A nanobody against a fungal profilin

The target was profilin from Agaricomycotina: MSWQTYVDNNLVGSGKVSKAAIIGQSGGVWAASPGYNLSPAEQKAIVNAFTNPAETQANGVRLAGQKFFVLSVDVLTGQILGKKGADGCTIIKTKQAVLVTEYKAPIQHPESVPVVVSVADYLKSVNY

The starting nanobody, numbered sequentially like the target, was: QVQLVESGGGLVQAGGSLRLACIASGRTIYIKIVAWFRQAPGKEREFVAAIEWKSGTTYYGESVKGRFTISRDNAKNTVYLQMNRLKPEDTAVYFCAAGIVVGYRFRKPESYNFWGQGTQVTVSS

Co-folded model of the target and the binder:
């Protein structure tokens, strides 16, 4: 299964994620849903967001030019939850990549997070 | 990886019953949903039934509702499809599929990450 298939079928195709990307921790976009363009600066900031969780929570994250308020940074699980009004994001670090996802209302984190976790957990189990 | 192996297919007379098994091996703890699809010659794969691994919630295609039952034996990593009151139109290759996500498109083959080789079911008049 290709990286784009994980984005299109498992993440966005779940109905619980509106936009998704998989980026490499060494750089580069491995896959992204149509029109979801993370800048190189955004990619670097996302990869580094787990290094200083207090700073990340204070400053928020920027995804495709849009700022999200960060609700939490969990370094042990490699998970960031963010909000932009009624919409939100779930960012999960794996061994080699970071899953960057957004959802739109009426979806909320309890519905979206399990989908992202399921994909991330599988990828970790196969060393990605 | 996850490997799926189907068994239990064969020839059966109309009105008869058959039980298919799908045995999962490998990294099975990541499976969230298992489904059966079938494909008759010259037709697209048709959704038959699905079961969510955690909740045990089941789903059925309209053509088999009330006749087929999907179930799971957690200890054996096996999903069963009990097919009762079989009809000639049930003749097809039956495929087991497993997905790492339960999504609203679970009736679509594209939602599934792992597939078995298929088992032939033939229902004669």

The site was largely helical, combining the target's N-terminal stretch, M1 to G15, with its C-terminal helix, V115 to S125. Binder CDR3 ran across both, with I100 lying against target Y6, N10, V119 and Y122, while CDR1 covered the C-terminal end. All structures here were model-generated, and the binding effects were predicted from them rather than measured. Each round made substitutions in the incumbent, the best binder so far, and was judged against it.

The first round tried Y104L in CDR3, and the predicted effect was positive. The tyrosine had rested against target S14 and G15, where the N-terminal helix gives way to a loop. Leucine kept the G15 contact and made a main-chain hydrogen bond with target S14. A more compact side chain may have let the backbones meet. L104 was carried forward.

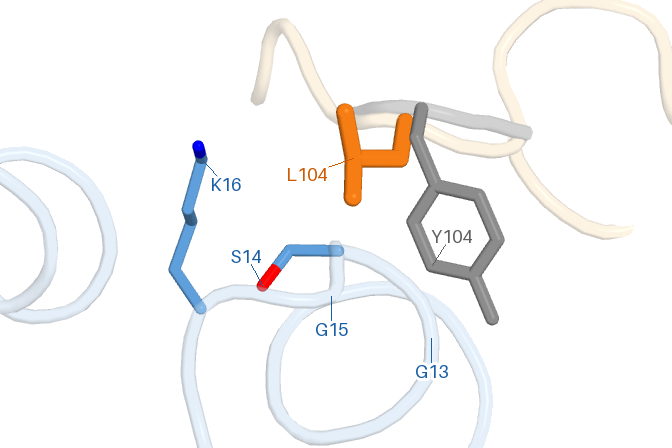
Y104L beside target G13, S14, G15 and K16, with the old side chain gray, the new one orange and target residues blue. Throughout, dashed lines are the polar contacts of just the one model drawn; the text goes by what most predictions agree on, which may be fewer bonds.

Round two, F114Y in CDR3, was computed to be strongly unfavorable. The phenylalanine had lain against target Y122, and the variant could not be placed reliably. A hydroxyl may be hard to accommodate there, but without a dependable structure that remained a guess. F114 stayed.

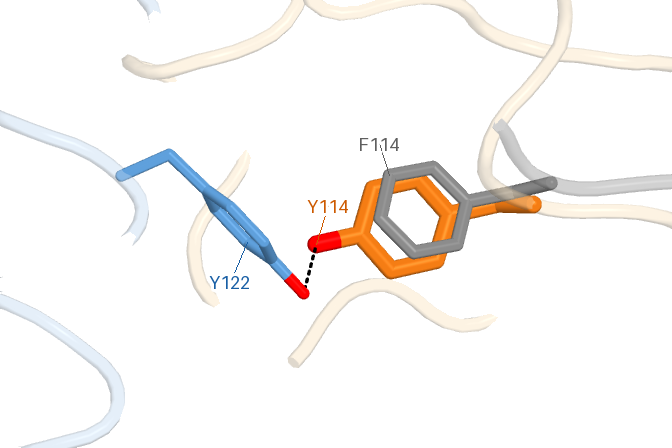
F114Y next to target Y122.

With N113D in round three, the nanobody was less likely to bind, by the model. Like asparagine, aspartate hydrogen-bonded to target N10, and it also touched target M1. Elsewhere, binder L104 reached target K16, while binder I100 lost target Y6. A negative charge near target D8 and the nonpolar M1 may have been costly. The substitution was dropped.

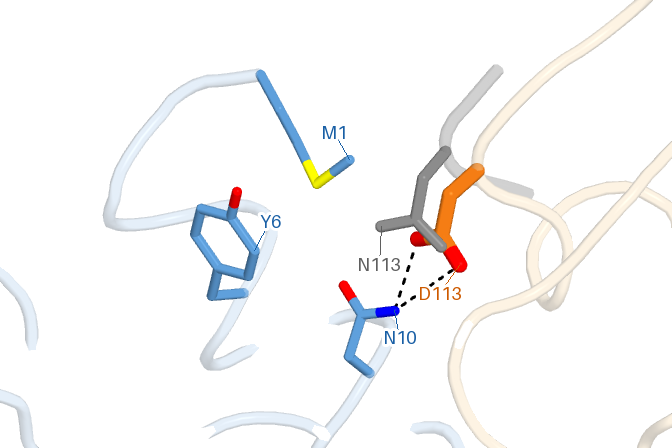
N113D among target M1, Y6 and N10.

Round four brought R105S, also in CDR3, with a large negative predicted effect. Arginine had lain against target G13, and serine instead hydrogen-bonded to that residue's backbone. The bond apparently could not replace a long side chain covering the helix surface, and R105 was kept.

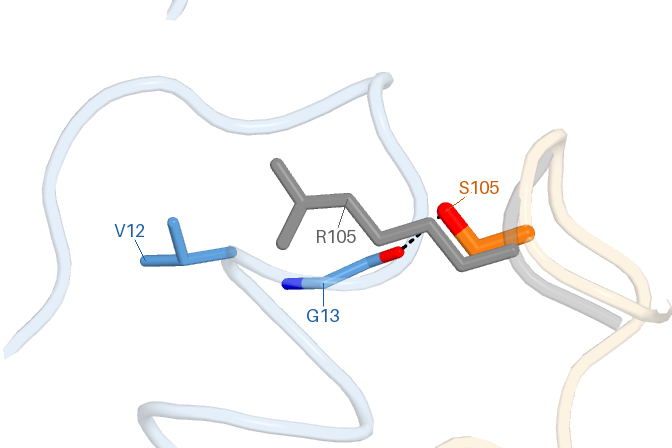
R105S near target V12 and G13.

R105N, in round five, left the design much less likely to bind, by the model. No trustworthy pose emerged, so nothing could be said about what replaced arginine's contact with target G13. The incumbent stood.

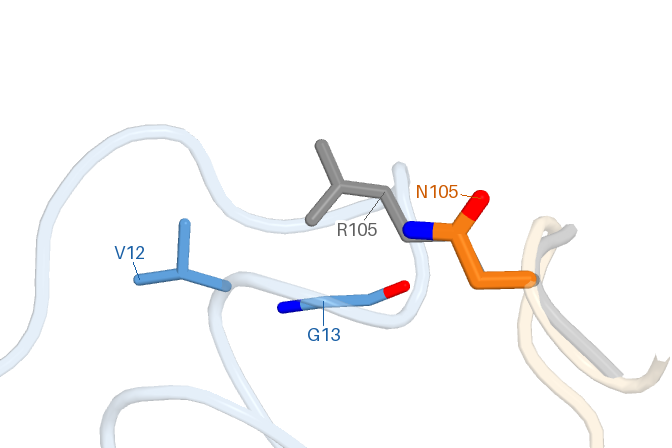
R105N, laid onto the earlier design's pose, near target V12 and G13.

In round six, N113Q was computed to be favorable. Glutamine preserved asparagine's hydrogen bond to target N10 and also settled against target M1 and Y6. Its extra methylene plausibly supplied reach and nonpolar surface without adding charge. Binder L104 shifted its main-chain bond from target S14 to G13, and binder E110 lost a backbone bond to target N9. Q113 joined the incumbent.

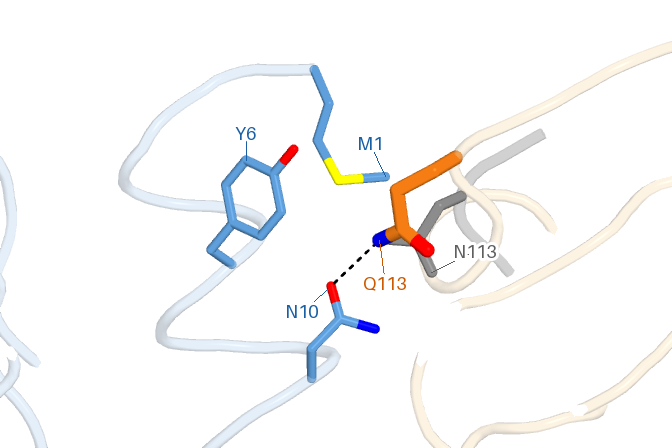
N113Q with target M1, Y6 and N10.

Round seven combined Y30H+S55G+E110Q, and the predicted effect was positive. In CDR1, histidine retained tyrosine's contacts with target D121 and Y122, and formed a hydrogen bond to target S125 where tyrosine had only leaned against it. Position 55, in CDR2, had no lasting contact as either residue, and position 110, in CDR3, merely grazed target M1, T5 and N9 before and after. All three were kept, though this round could not apportion the credit.

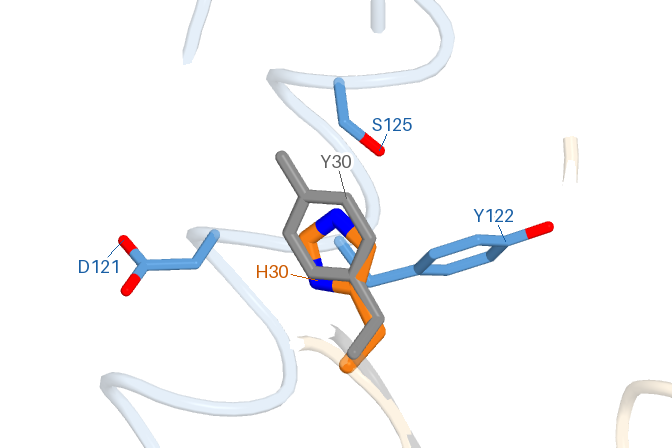
Y30H against target D121, Y122 and S125.

The model made binding far less likely with V101P in round eight. This CDR3 valine had bridged target N10 and V115, touching both helices, and the proline variant had no reliable pose. Proline removes a backbone NH and restricts the chain, which may have distorted the loop. Valine remained.

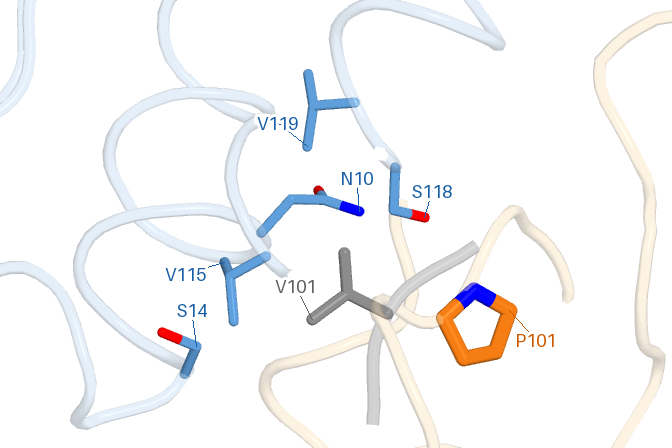
V101P near target N10, S14, V115, S118 and V119.

Round nine's Q113L was computed to be very unfavorable. Leucine still touched target M1 and Y6 and added Y122, but it could not make the hydrogen bond to target N10. Binder V101 also lost target V115, although binder L104 gained contact and a main-chain bond with target S14. Nonpolar contact seemed a poor exchange for the amide, so Q113 was retained.

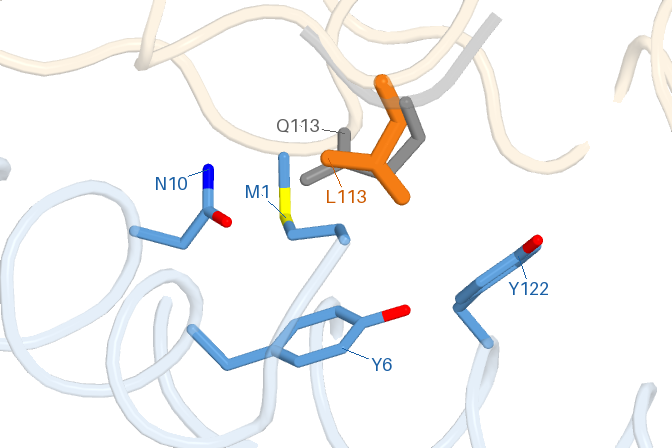
Q113L among target M1, Y6, N10 and Y122.

For L104R, in round ten, the predicted effect was negative. Arginine kept leucine's contact with target G15 and its main-chain bond to target G13, and added one to target S14. Farther away, binder R27 lost its bond to the backbone of target S125. These contacts did not clearly explain the result, though a long, charged side chain might sit poorly near target K16. Leucine stayed.

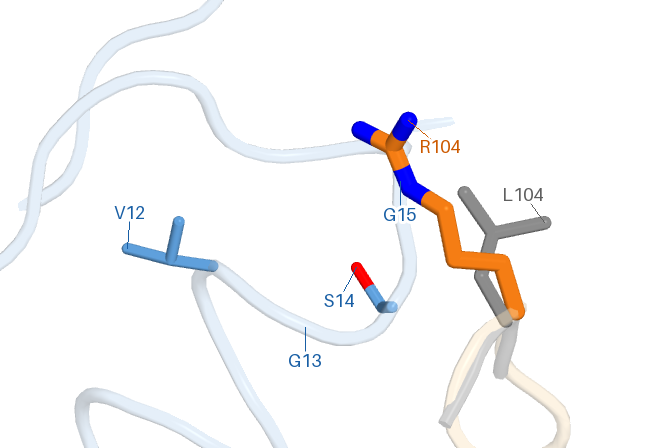
L104R alongside target V12, G13, S14 and G15.

Round eleven introduced G103T in CDR3, making the design more likely to bind, by the model. Glycine had only brushed target G13 and S14, whereas threonine hydrogen-bonded to the backbone of target N9 and G13. Binder I100 regained target Y6, binder R105 came against target N9, and binder S111 hydrogen-bonded to that same asparagine. Binder R27 and R105 lost bonds to the backbone of target S125 and D8, respectively. Threonine probably both anchored and stiffened the loop, and it was adopted.

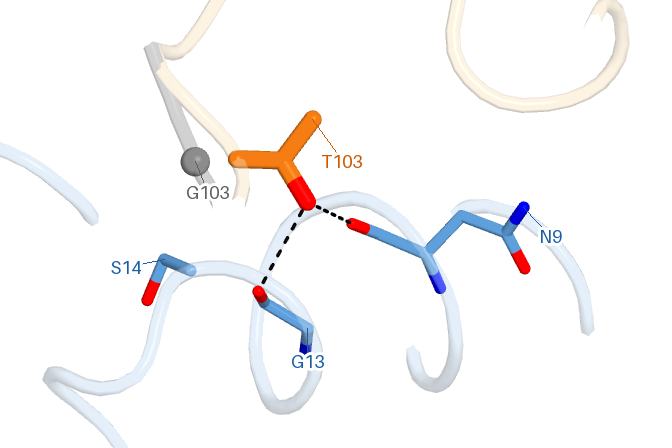
G103T facing target N9, G13 and S14.

The reversion H30Y, in round twelve, was computed to be unfavorable. Tyrosine covered target D121, Y122 and S125 but lacked histidine's hydrogen bond to S125. Binder I100 and Q113 both lost target Y6, with Q113 picking up target Y122. This isolated a predicted benefit of histidine, perhaps owed to its smaller ring and well-placed nitrogens. H30 was kept.

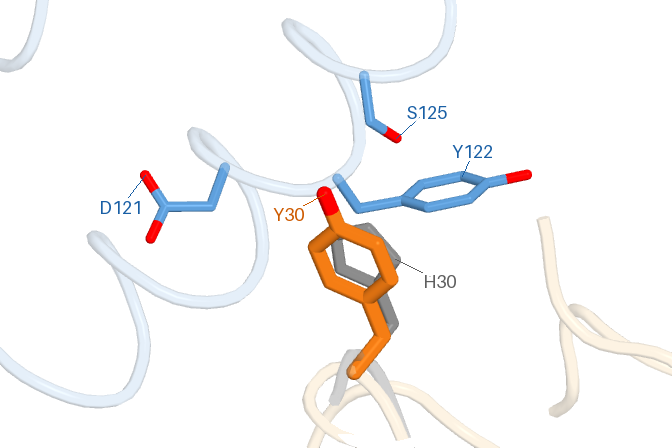
H30Y beside target D121, Y122 and S125.

T103P followed in round thirteen, and its predicted effect was sharply negative. Proline scarcely reached target N9, G13 and S14, and threonine's hydrogen bonds disappeared. Binder R105 lost target N9 and G13, and binder S111 lost its bond to N9. New contacts from binder R27 and H30 to target S125, and from the binder Q110 backbone to target N9, did not compensate. Stiffness without hydrogen bonding seemed insufficient, and T103 stayed.

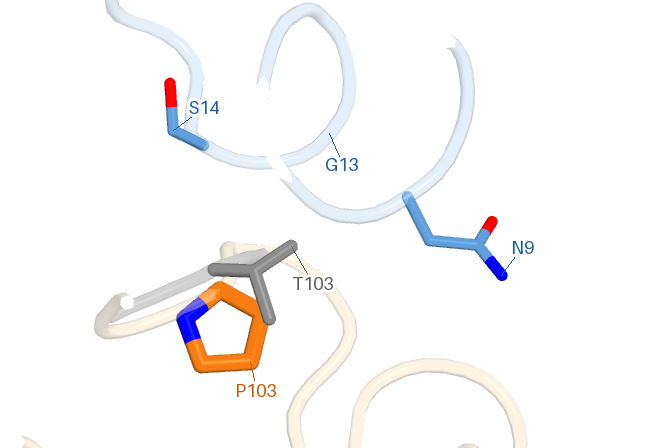
T103P near target N9, G13 and S14.

Round fourteen retried R105N on the current incumbent, and it was computed to be highly unfavorable. Where arginine had lain along target N9 and G13, asparagine only skimmed them and D8, and binder S111 lost its bond to target N9. As with serine, the side chain was probably too short, though the lost positive charge could also have mattered. Arginine remained.

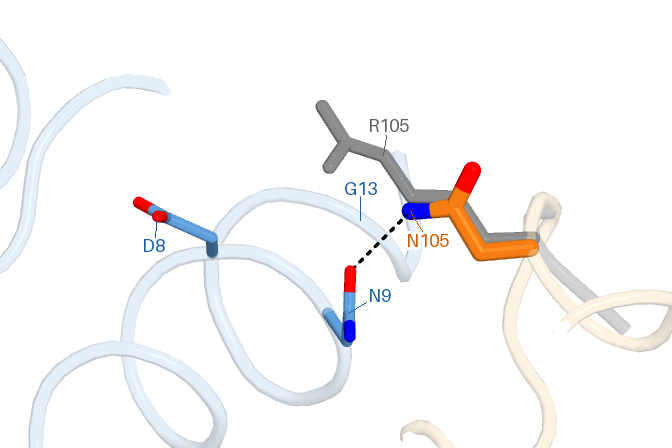
R105N by target D8, N9 and G13.

With Q113A in round fifteen, binding became much less likely, by the model. Alanine gave up glutamine's bond to target N10 and its contact with target Y6, leaving a faint touch on target M1. Binder R105 gained a bond to the backbone of target D8, evidently too little to offset this. The substitution was discarded.

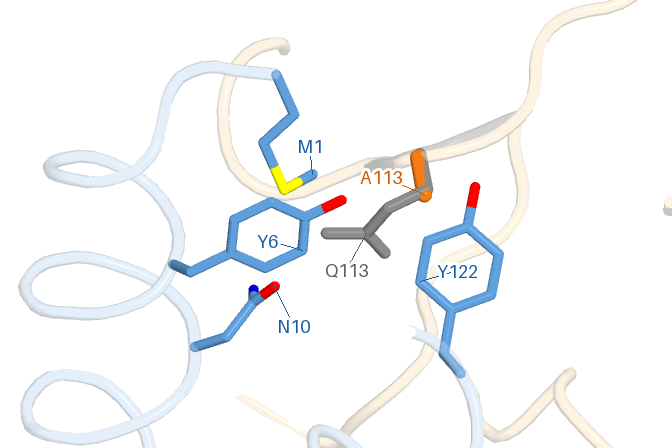
Q113A with target M1, Y6, N10 and Y122.

The best design overall came from round eleven and carried Y30H+S55G+G103T+Y104L+E110Q+N113Q. Its interface was modelled with confidence, and it was predicted to be far more likely to bind than the starting nanobody.

Its sequence was: QVQLVESGGGLVQAGGSLRLACIASGRTIHIKIVAWFRQAPGKEREFVAAIEWKGGTTYYGESVKGRFTISRDNAKNTVYLQMNRLKPEDTAVYFCAAGIVVTLRFRKPQSYQFWGQGTQVTVSS

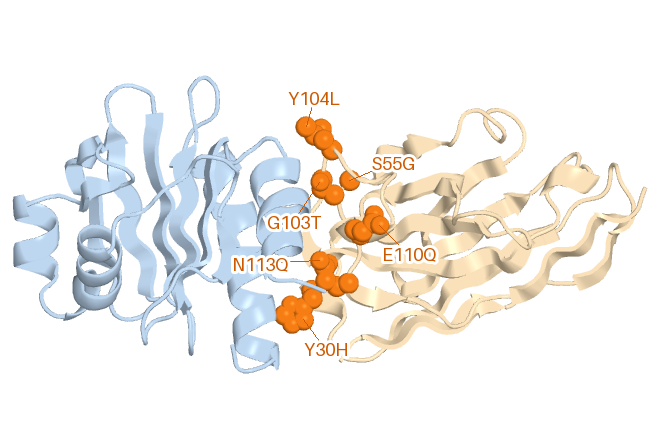
The final complex, with the target pale blue, the binder pale orange and side chains that differ from the start as orange spheres.

Against this profilin, the predictions favored a CDR3 that hydrogen-bonded along the N-terminal helix while holding nonpolar side chains against the C-terminal one. On the polar side, they favored threonine at binder 103 for the backbone of target N9 and G13, the long arginine at 105 over the same residues, and a compact leucine at 104 by the helix end. Binder 113 did best with glutamine, a neutral amide able to bond to target N10 while touching M1 and Y6. Binder S111 also bonded to target N9 and N10, but was never varied.

On the nonpolar side, the modelled interface rested on binder I100, also never varied, against target Y6, V119 and Y122, with binder V101 alongside and binder F114 on target Y122. Histidine at binder 30 was favored for target D121, Y122 and S125, while the contributions of binder G55 and Q110 remained unresolved. The predictions argued against proline at binder 101 or 103, short side chains at 105, acidic or purely nonpolar ones at 113, tyrosine or arginine at 104, and tyrosine at 30 or 114.